Student: The target is Escherichia coli outer membrane porin L: MSGELDNNDTYEIGTYWNFKITDKFSYTFEPHYFMRVNDFNSSNGKDHHWEITNTFRYRINEHWLPYFELRWLDRNVEPYHREQNQIRIGTKYFF

The starting nanobody, numbered sequentially, is: QVQLQESGGGLVQAGDSLRLSCAASGRIFRIFAMGWFRQAPGKEREFVAGIEWSDGSTHYADFVKGRFTISRDNVKNTVYLQMNSLKPEDTAVYYCAADDFGSGLFKPGEFEYWGQGTQVTVSS

Predicted complex (target, then binder):
């Protein structure tokens, strides 16, 4: 059992905060929360997911923008609970 | 994916005003900036005005000289460009663009999503 919510049965609530730490370095904190729609009418509204993404960007120059992403996922679909961490490293190149 | 639709262009006389609108749809909850660019025939696309989504900071090209104002409506996910004191030099196709990565610069290459454009023509 995967513990994943169906898109047709979920609400997604998300936001982000972008912090320009220096002229070249920025950090984004991006929490998202997913909950089952039918749980609004239930005392047992326990099925939910958290996805928290942390993105670090460094602008080397006008052409190169490497980034580093850490994502934490927390899936709760009773009776199952699954945590997962993901890392993504990449760069954007601008001509 | 994000889809952008411009509206509000048209033919006006010098000195007139126009308000352009850009409605965003699709996966819009991670937009870091939106902006307006323009392209006249035979010229490169150039920055006009931009707005940072998180703090509402606005940025303008030097040629605007206080004539244009960018604003947003977060409820409608729409960005506006109020263009006052229009000149024949302002004649161009105006494009809306969105940055979903947080690139930090207002250059055409830094924007992932583009509208189809709306024509603004200013006669003398």
């Amino acid at each position: 059992m995967s513990g994943e919510l169906d898109n047709n049965d979920t609400y997604e609530i998300g936001t982000y905060w972008n912090f320009k730490i220096t002229d070249k370095f920025s950090y984004t904190f991006e929490p998202h929360y997913f909950m089952r729609v039918n749980d609004f009418n239930s005392s047992n509204g326990k099925d939910h997911h958290w996805e928290i993404t942390n993105t670090f960007r460094y602008r080397i120059n006008e052409h190169w923008l490497p980034y580093f992403e850490l994502r934490w996922l927390d899936r709760n679909v009773e009776p199952y609970h699954r945590e997962q961490n993901q890392i993504r490293i990449g760069t954007k190149y601008f001509f | 994916q994000v889809q952008l639709q411009e509206s509000g262009g048209g033919l006006v006389q010098a000195g007139d005003s126009l308000r352009l609108s850009c409605a965003a749809s699709g996966r819009i909850f991670r937009i870091f900036a939106m902006g307006w660019f323009r392209q006249a025939p035979g010229k490169e696309r150039e920055f006009v005005a931009g707005i940072e989504w998180s703090d509402g900071s606005t940025h303008y090209a030097d040629f605007v000289k206080g004539r244009f104002t960018i604003s947003r409506d977060n409820v409608k996910n729409t960005v506006y460009l109020q263009m006052n004191s229009l000149k024949p030099e302002d004649t161009a196709v105006y494009y809306c663009a969105a940055d979903d990565f947080g690139s930090g610069l207002f250059k055409p290459g830094e924007f992932e999503y583009w509208g189809q454009g709306t024509q603004v023509t200013v006669s003398s």

Tutor: All structures and binding outcomes here are predictions, with no measurements behind them.

Student: The first step makes R27K and R30K in the binder. What happens?

Tutor: Arg27 has no steady contact, while Arg30 forms salt bridges with target Glu30 and Glu69 but sits near target Arg57. The pair is predicted to improve binding and becomes the baseline. Lys30 keeps the Glu30 bridge, loses Glu69 and rests against target Tyr16; binder Leu105 also gains contact with target Glu62. Less repulsion from Arg57 may help, though neither replacement is isolated here.

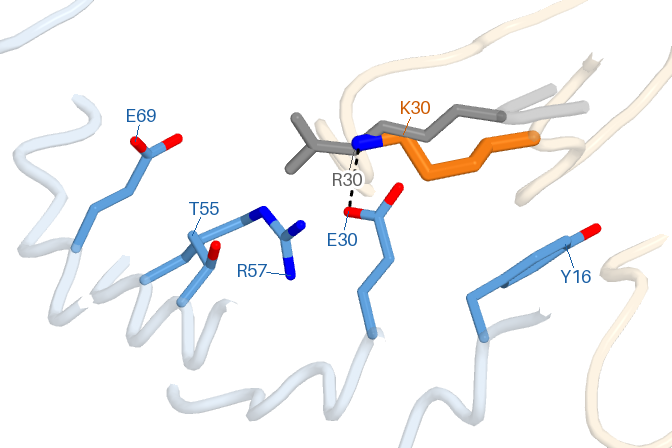
R30K, old side chain gray and new orange, with target Tyr16, Glu30, Arg57 and Glu69 in blue. Dashes in these pictures mark polar contacts in a single prediction; the discussion ignores those that don't recur across predictions.

Student: What about I28P, E52L, F101Y and S103R?

Tutor: Ile28 has no steady partner, and Glu52 pairs with target Lys20. Phe101 nestles among target Arg57, Leu65, Tyr67 and Lys92. Backbone hydrogen bonds link Phe101 to Arg57 and Ser103 to target Arg59. This set is predicted to impair binding severely and is dropped. No reliable pose emerges, so the cause is unclear, though a lost salt bridge and a positive charge near Arg59 are candidates.

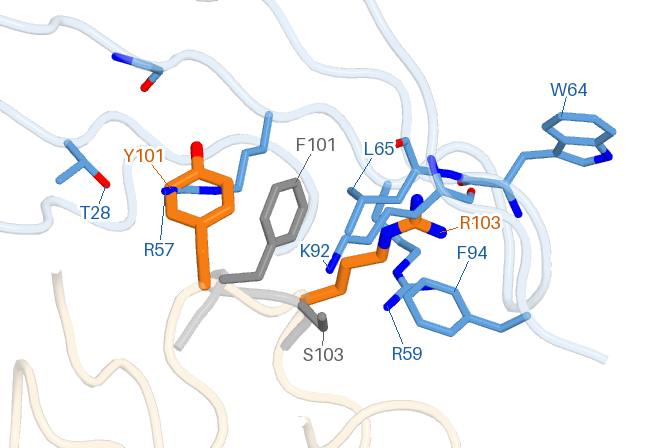
F101Y and S103R laid onto the earlier pose, with target Arg57, Arg59, Leu65 and Lys92.

Student: And L105Y with K107R?

Tutor: Leu105 lies against target Arg59 and Glu62, and Lys107 makes a salt bridge to Glu62. These replacements are predicted to impair binding, so the baseline stays. Tyr105 keeps the same neighbors, but Arg107 touches Glu62 and hydrogen-bonds to its backbone, close to Arg59. Trading a salt bridge for a nearby like charge may be the cost.

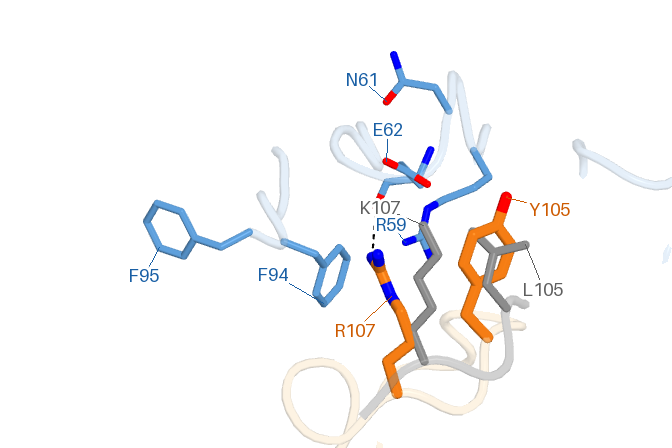
L105Y and K107R with target Arg59, Asn61 and Glu62.

Student: How do K30V, F32S, S54E and G102Y fare?

Tutor: Lys30 meets target Tyr16 and Glu30, and Phe32 covers target Asn18, Thr28 and Arg57. Ser54 grazes target Asn18 and Lys20, as Gly102 does target Arg57 and Leu65. Together they are predicted to impair binding greatly and are discarded. The pose is uncertain; losing the aromatic ring or crowding the glycine's position could contribute.

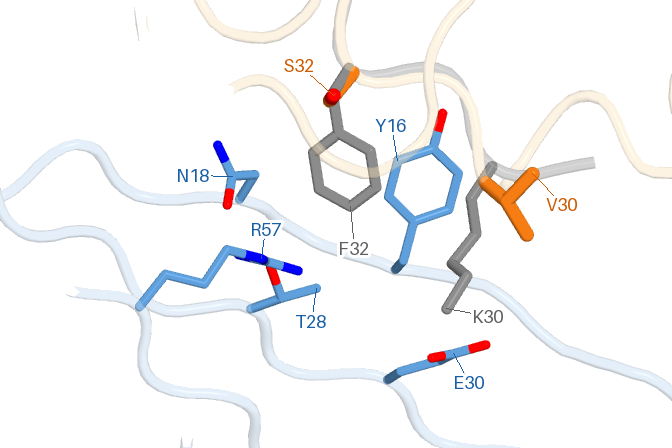
F32S and K30V laid onto the earlier pose, with target Tyr16, Asn18, Thr28 and Glu30.

Student: Next come F32T, E52W, F101I and G109F.

Tutor: Phe32 and Phe101 both touch target Arg57, Glu52 bridges to target Lys20, and Gly109 brushes target Phe94. The step is predicted to impair binding sharply and is not kept. With no dependable pose, blame cannot be assigned, but smaller, branched side chains may substitute poorly for flat rings.

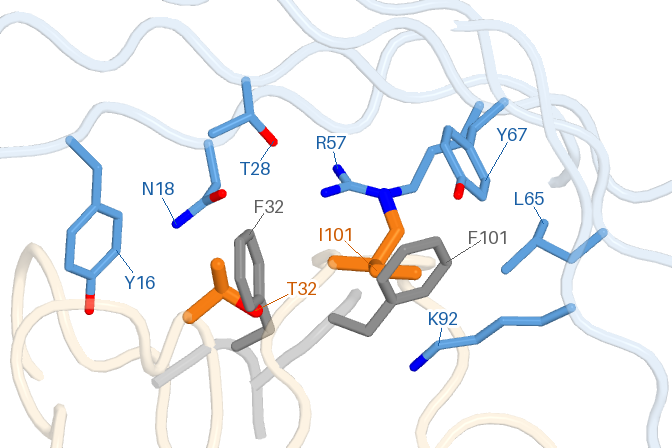
F101I and F32T with target Asn18, Thr28, Arg57 and Tyr67.

Student: What of S103T, L105Y, K107R and G109P?

Tutor: Ser103 hydrogen-bonds to target Arg59, Leu105 touches target Arg59 and Glu62, Lys107 pairs with Glu62, and Gly109 skims target Phe94. This combination is predicted to improve binding and becomes the baseline. Thr103 keeps the backbone bond and adds contact with target Leu65 and Phe94, while Pro109 settles against Phe94. Tyr105 and Arg107 sit much as in the third step, where they were unfavorable, so the gain probably involves nonpolar packing by Thr103, Pro109 or both.

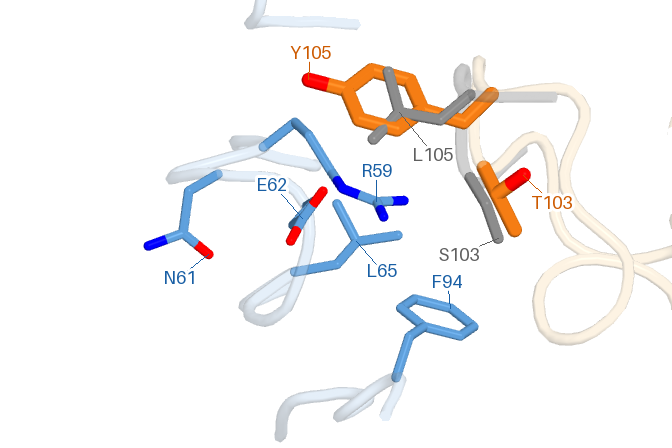
S103T and L105Y with target Arg59, Glu62, Leu65 and Phe94.

Student: What does Y105F do alone?

Tutor: Tyr105 rests on target Arg59 and Glu62. Removing its hydroxyl is predicted to impair binding, so tyrosine stays. Phe105 keeps those neighbors and adds target Asn61, but binder Pro109 loses target Phe94. The hydroxyl may suit this polar patch and help position the loop.

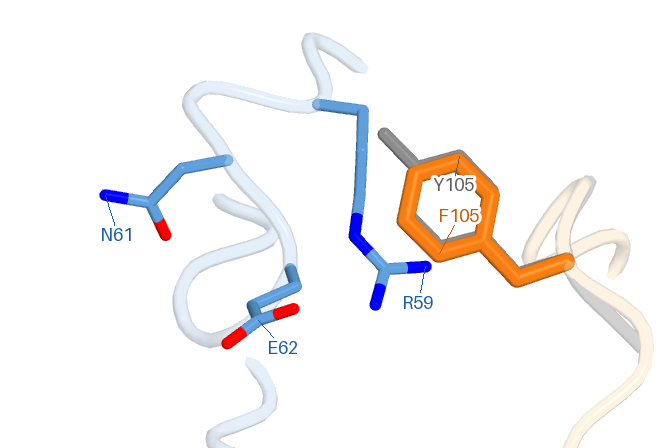
Y105F with target Arg59, Asn61 and Glu62.

Student: And F101T?

Tutor: Phe101 sits among target Arg57, Leu65, Tyr67 and Lys92. Threonine is predicted to impair binding severely and is rejected. No convincing pose remains. The ring probably covers the leucine, the tyrosine and the carbon stems of the charged residues, a surface too broad for threonine.

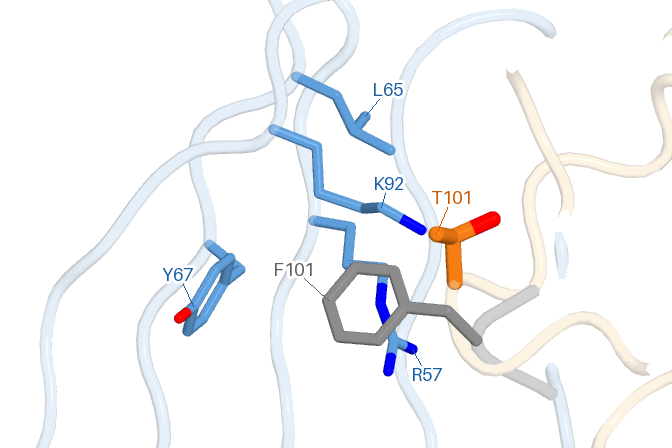
F101T with target Arg57, Leu65, Tyr67 and Lys92.

Student: The next step is M34T.

Tutor: Met34, in CDR1, makes no lasting target contact. The replacement is predicted to improve binding and joins the baseline. Thr34 makes none either, so its contacts do not explain the result; an indirect effect on loop shape is possible.

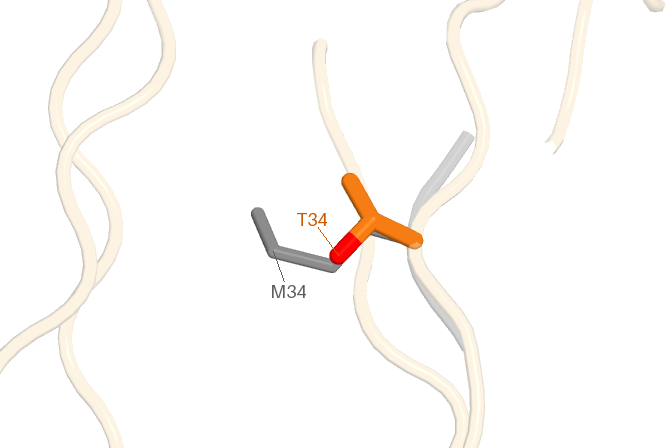
M34T, with no target residue close enough to draw.

Student: How about F29T, F101D, T103Q and R107K?

Tutor: Phe29 lies across target Ser2, Glu12, Gly14 and His32, with a backbone hydrogen bond to Ser2. Phe101 and Thr103 share target Leu65, and Arg107 bonds to the backbone of target Glu62. The set is predicted to impair binding greatly, leaving the baseline unchanged. The pose is unresolved. Aspartate in place of the Phe101 ring might suffice, but the other replacements could contribute.

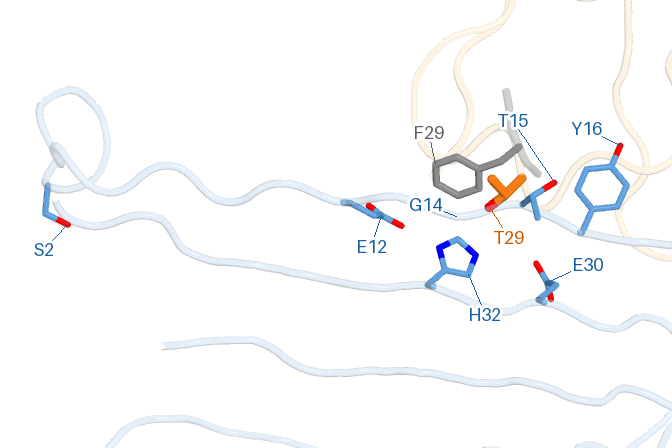
F29T with target Ser2, Glu12, Gly14 and His32.

Student: What follows from G26F, E52K, S54L and F101G?

Tutor: Gly26 grazes target Glu4, and Ser54 grazes target Tyr16 and Asn18. Glu52 pairs with target Lys20, while Phe101 occupies the patch around target Tyr67. These replacements are predicted to impair binding steeply and are set aside. No trustworthy pose results. Glycine removes the ring, and Lys52 could repel Lys20, but their effects cannot be separated.

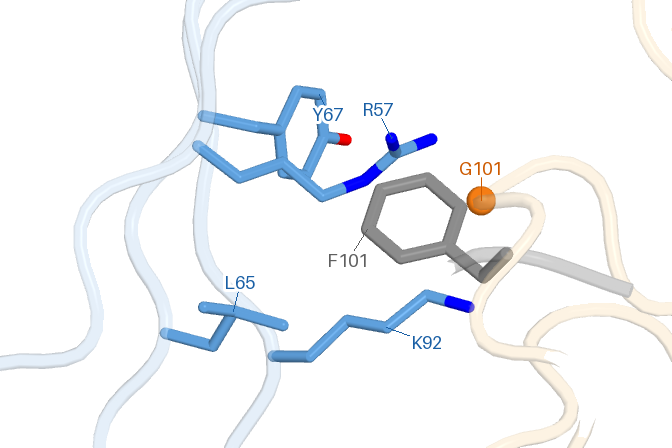
F101G with target Arg57, Leu65, Tyr67 and Lys92.

Student: And F32L by itself?

Tutor: Phe32 now contacts target Tyr16, Asn18 and Thr28. Leucine is predicted to impair binding severely, so phenylalanine remains. The variant cannot be placed reliably. Since leucine is also hydrophobic, the ring's size and flatness probably matter.

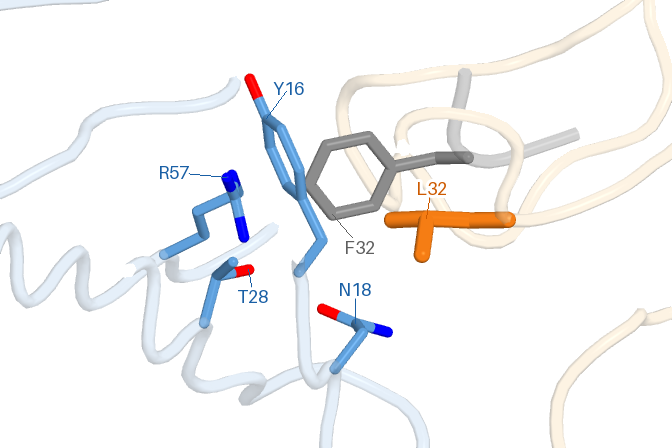
F32L with target Tyr16, Asn18, Thr28 and Arg57.

Student: What about F101L?

Tutor: Phe101 still meets target Arg57, Leu65, Tyr67 and Lys92. This replacement is predicted to impair binding greatly and is dropped. It yields no settled pose. Alongside F101T, it suggests that neither a small polar group nor a branched hydrocarbon reproduces the ring's fit.

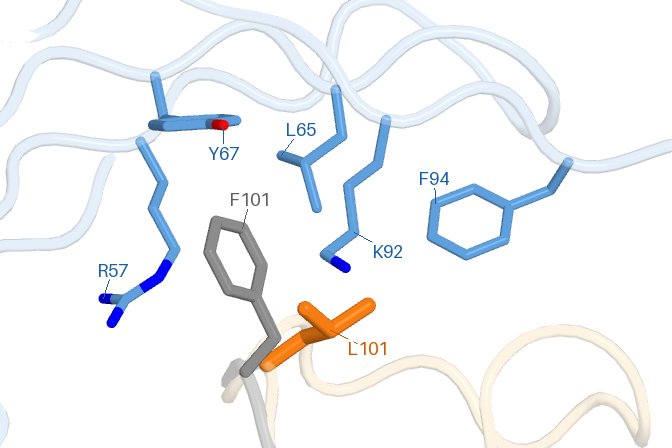
F101L laid onto the earlier pose, with target Arg57, Leu65, Tyr67 and Lys92.

Student: Then come E52D, W53A, D55S and E110I.

Tutor: Glu52 and Asp55 form salt bridges with target Lys20, and Trp53 brushes target Tyr16. Glu110 pairs with target Arg59 and touches target Phe94. The step is predicted to impair binding sharply, so the baseline holds. Without a clear pose, I can only infer that removing or shortening acidic side chains disrupts charge pairing; losing tryptophan might also reshape CDR2.

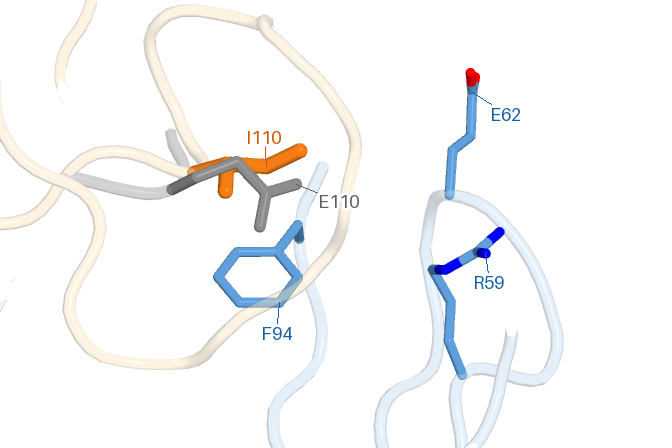
E110I with target Arg59, Glu62 and Phe94.

Student: What if K30R restores the original arginine?

Tutor: In this baseline, Lys30 no longer has a steady target contact. The reversal is predicted to leave binding about the same, and lysine is retained. Arg30 has no steady partner either, which may explain why either residue serves here.

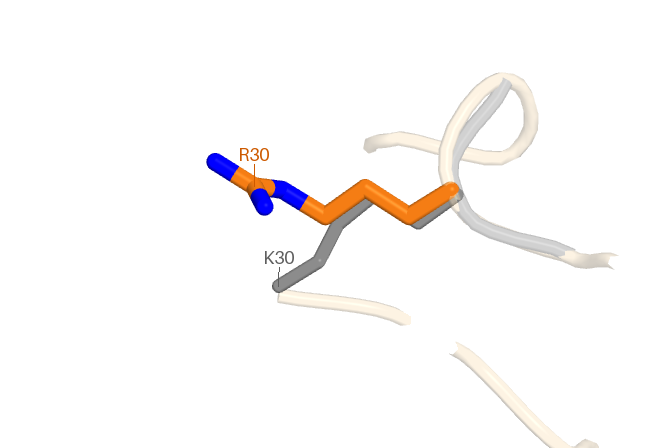
K30R, with no target residue close enough to draw.

Student: How do F29L and R107E compare?

Tutor: Phe29 spans target Ser2, Glu12, Gly14 and His32, while Arg107 bonds to target Glu62 near target Arg59. The pair is predicted to impair binding and is not adopted. Leu29 loses Glu12 and the hydrogen bond to Ser2, and Glu107 finds no steady partner. Binder Lys27 also loses the contacts it has by now gained with target Glu4 and Glu12. A loosened CDR1, the lost Glu62 bond or both may be responsible.

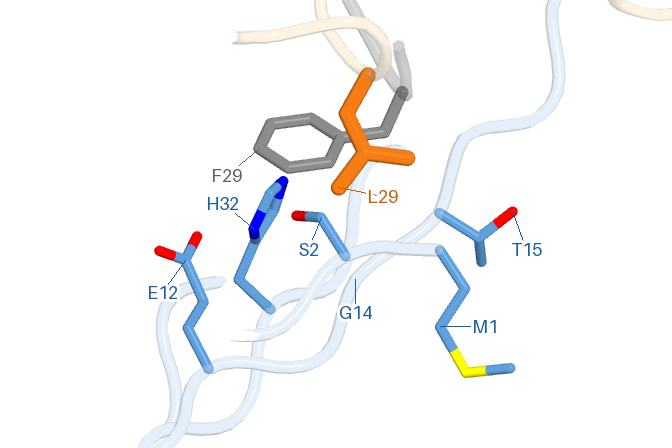
F29L with target Ser2, Glu12, Gly14 and His32.

Student: And I28L, S54R, S57L and F101M?

Tutor: Ile28 now rests on target Ser2. Ser54 skims target Tyr16 and Asn18, binder Ser57 skims target Lys20, and Phe101 holds its usual place beside target Arg57. The combination is predicted to impair binding severely and is discarded. No credible pose appears. Flexible methionine may not replace the ring, though this step does not isolate it.

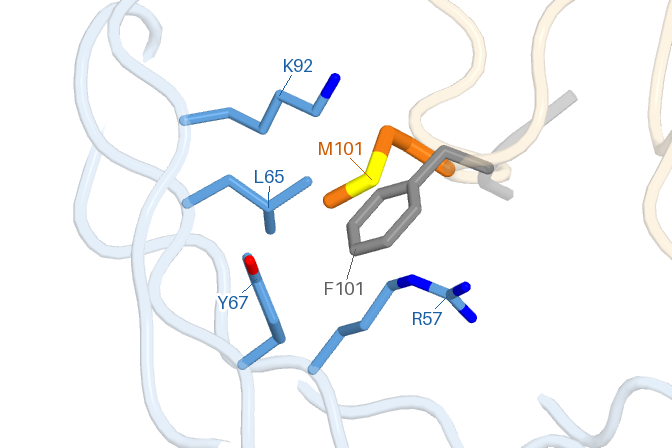
F101M with target Arg57, Leu65, Tyr67 and Lys92.

Student: Which design is best overall?

Tutor: The one carrying R27K, R30K, M34T, S103T, L105Y, K107R and G109P. Together these are predicted to improve binding greatly over the start, with moderate confidence in the modelled interface.

Its sequence is: QVQLQESGGGLVQAGDSLRLSCAASGKIFKIFATGWFRQAPGKEREFVAGIEWSDGSTHYADFVKGRFTISRDNVKNTVYLQMNSLKPEDTAVYYCAADDFGTGYFRPPEFEYWGQGTQVTVSS

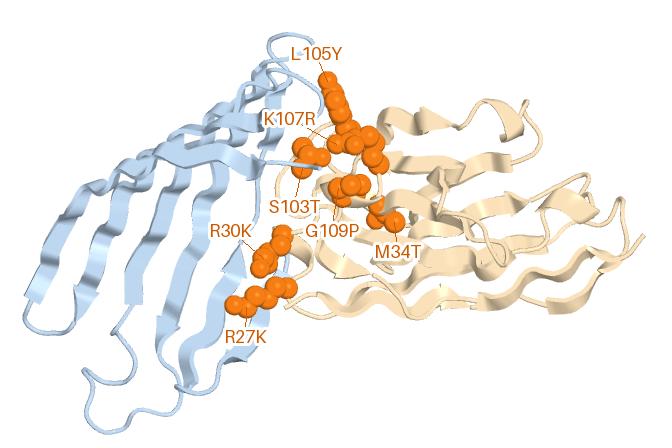
The final complex, target pale blue and binder pale orange, with side chains that differ from the start as orange spheres.

Student: What does this target want from a binder?

Tutor: The predictions most clearly favor phenylalanine at binder positions 32 and 101, facing the target's Tyr16, Asn18 and Thr28 patch and its Arg57, Leu65, Tyr67 and Lys92 patch, respectively. They also prefer tyrosine to phenylalanine at 105 and, for unclear reasons, threonine to methionine at 34.

Combined replacements give less direct support to Phe29, to compact Thr103 and Pro109 against target Phe94, and to acidic residues at 52 and 55 for target Lys20 and at 110 for target Arg59. Position 30 accepts lysine or arginine. The predictions argue against exchanging the interface rings for smaller or aliphatic side chains and, more tentatively, against stripping away those acidic partners.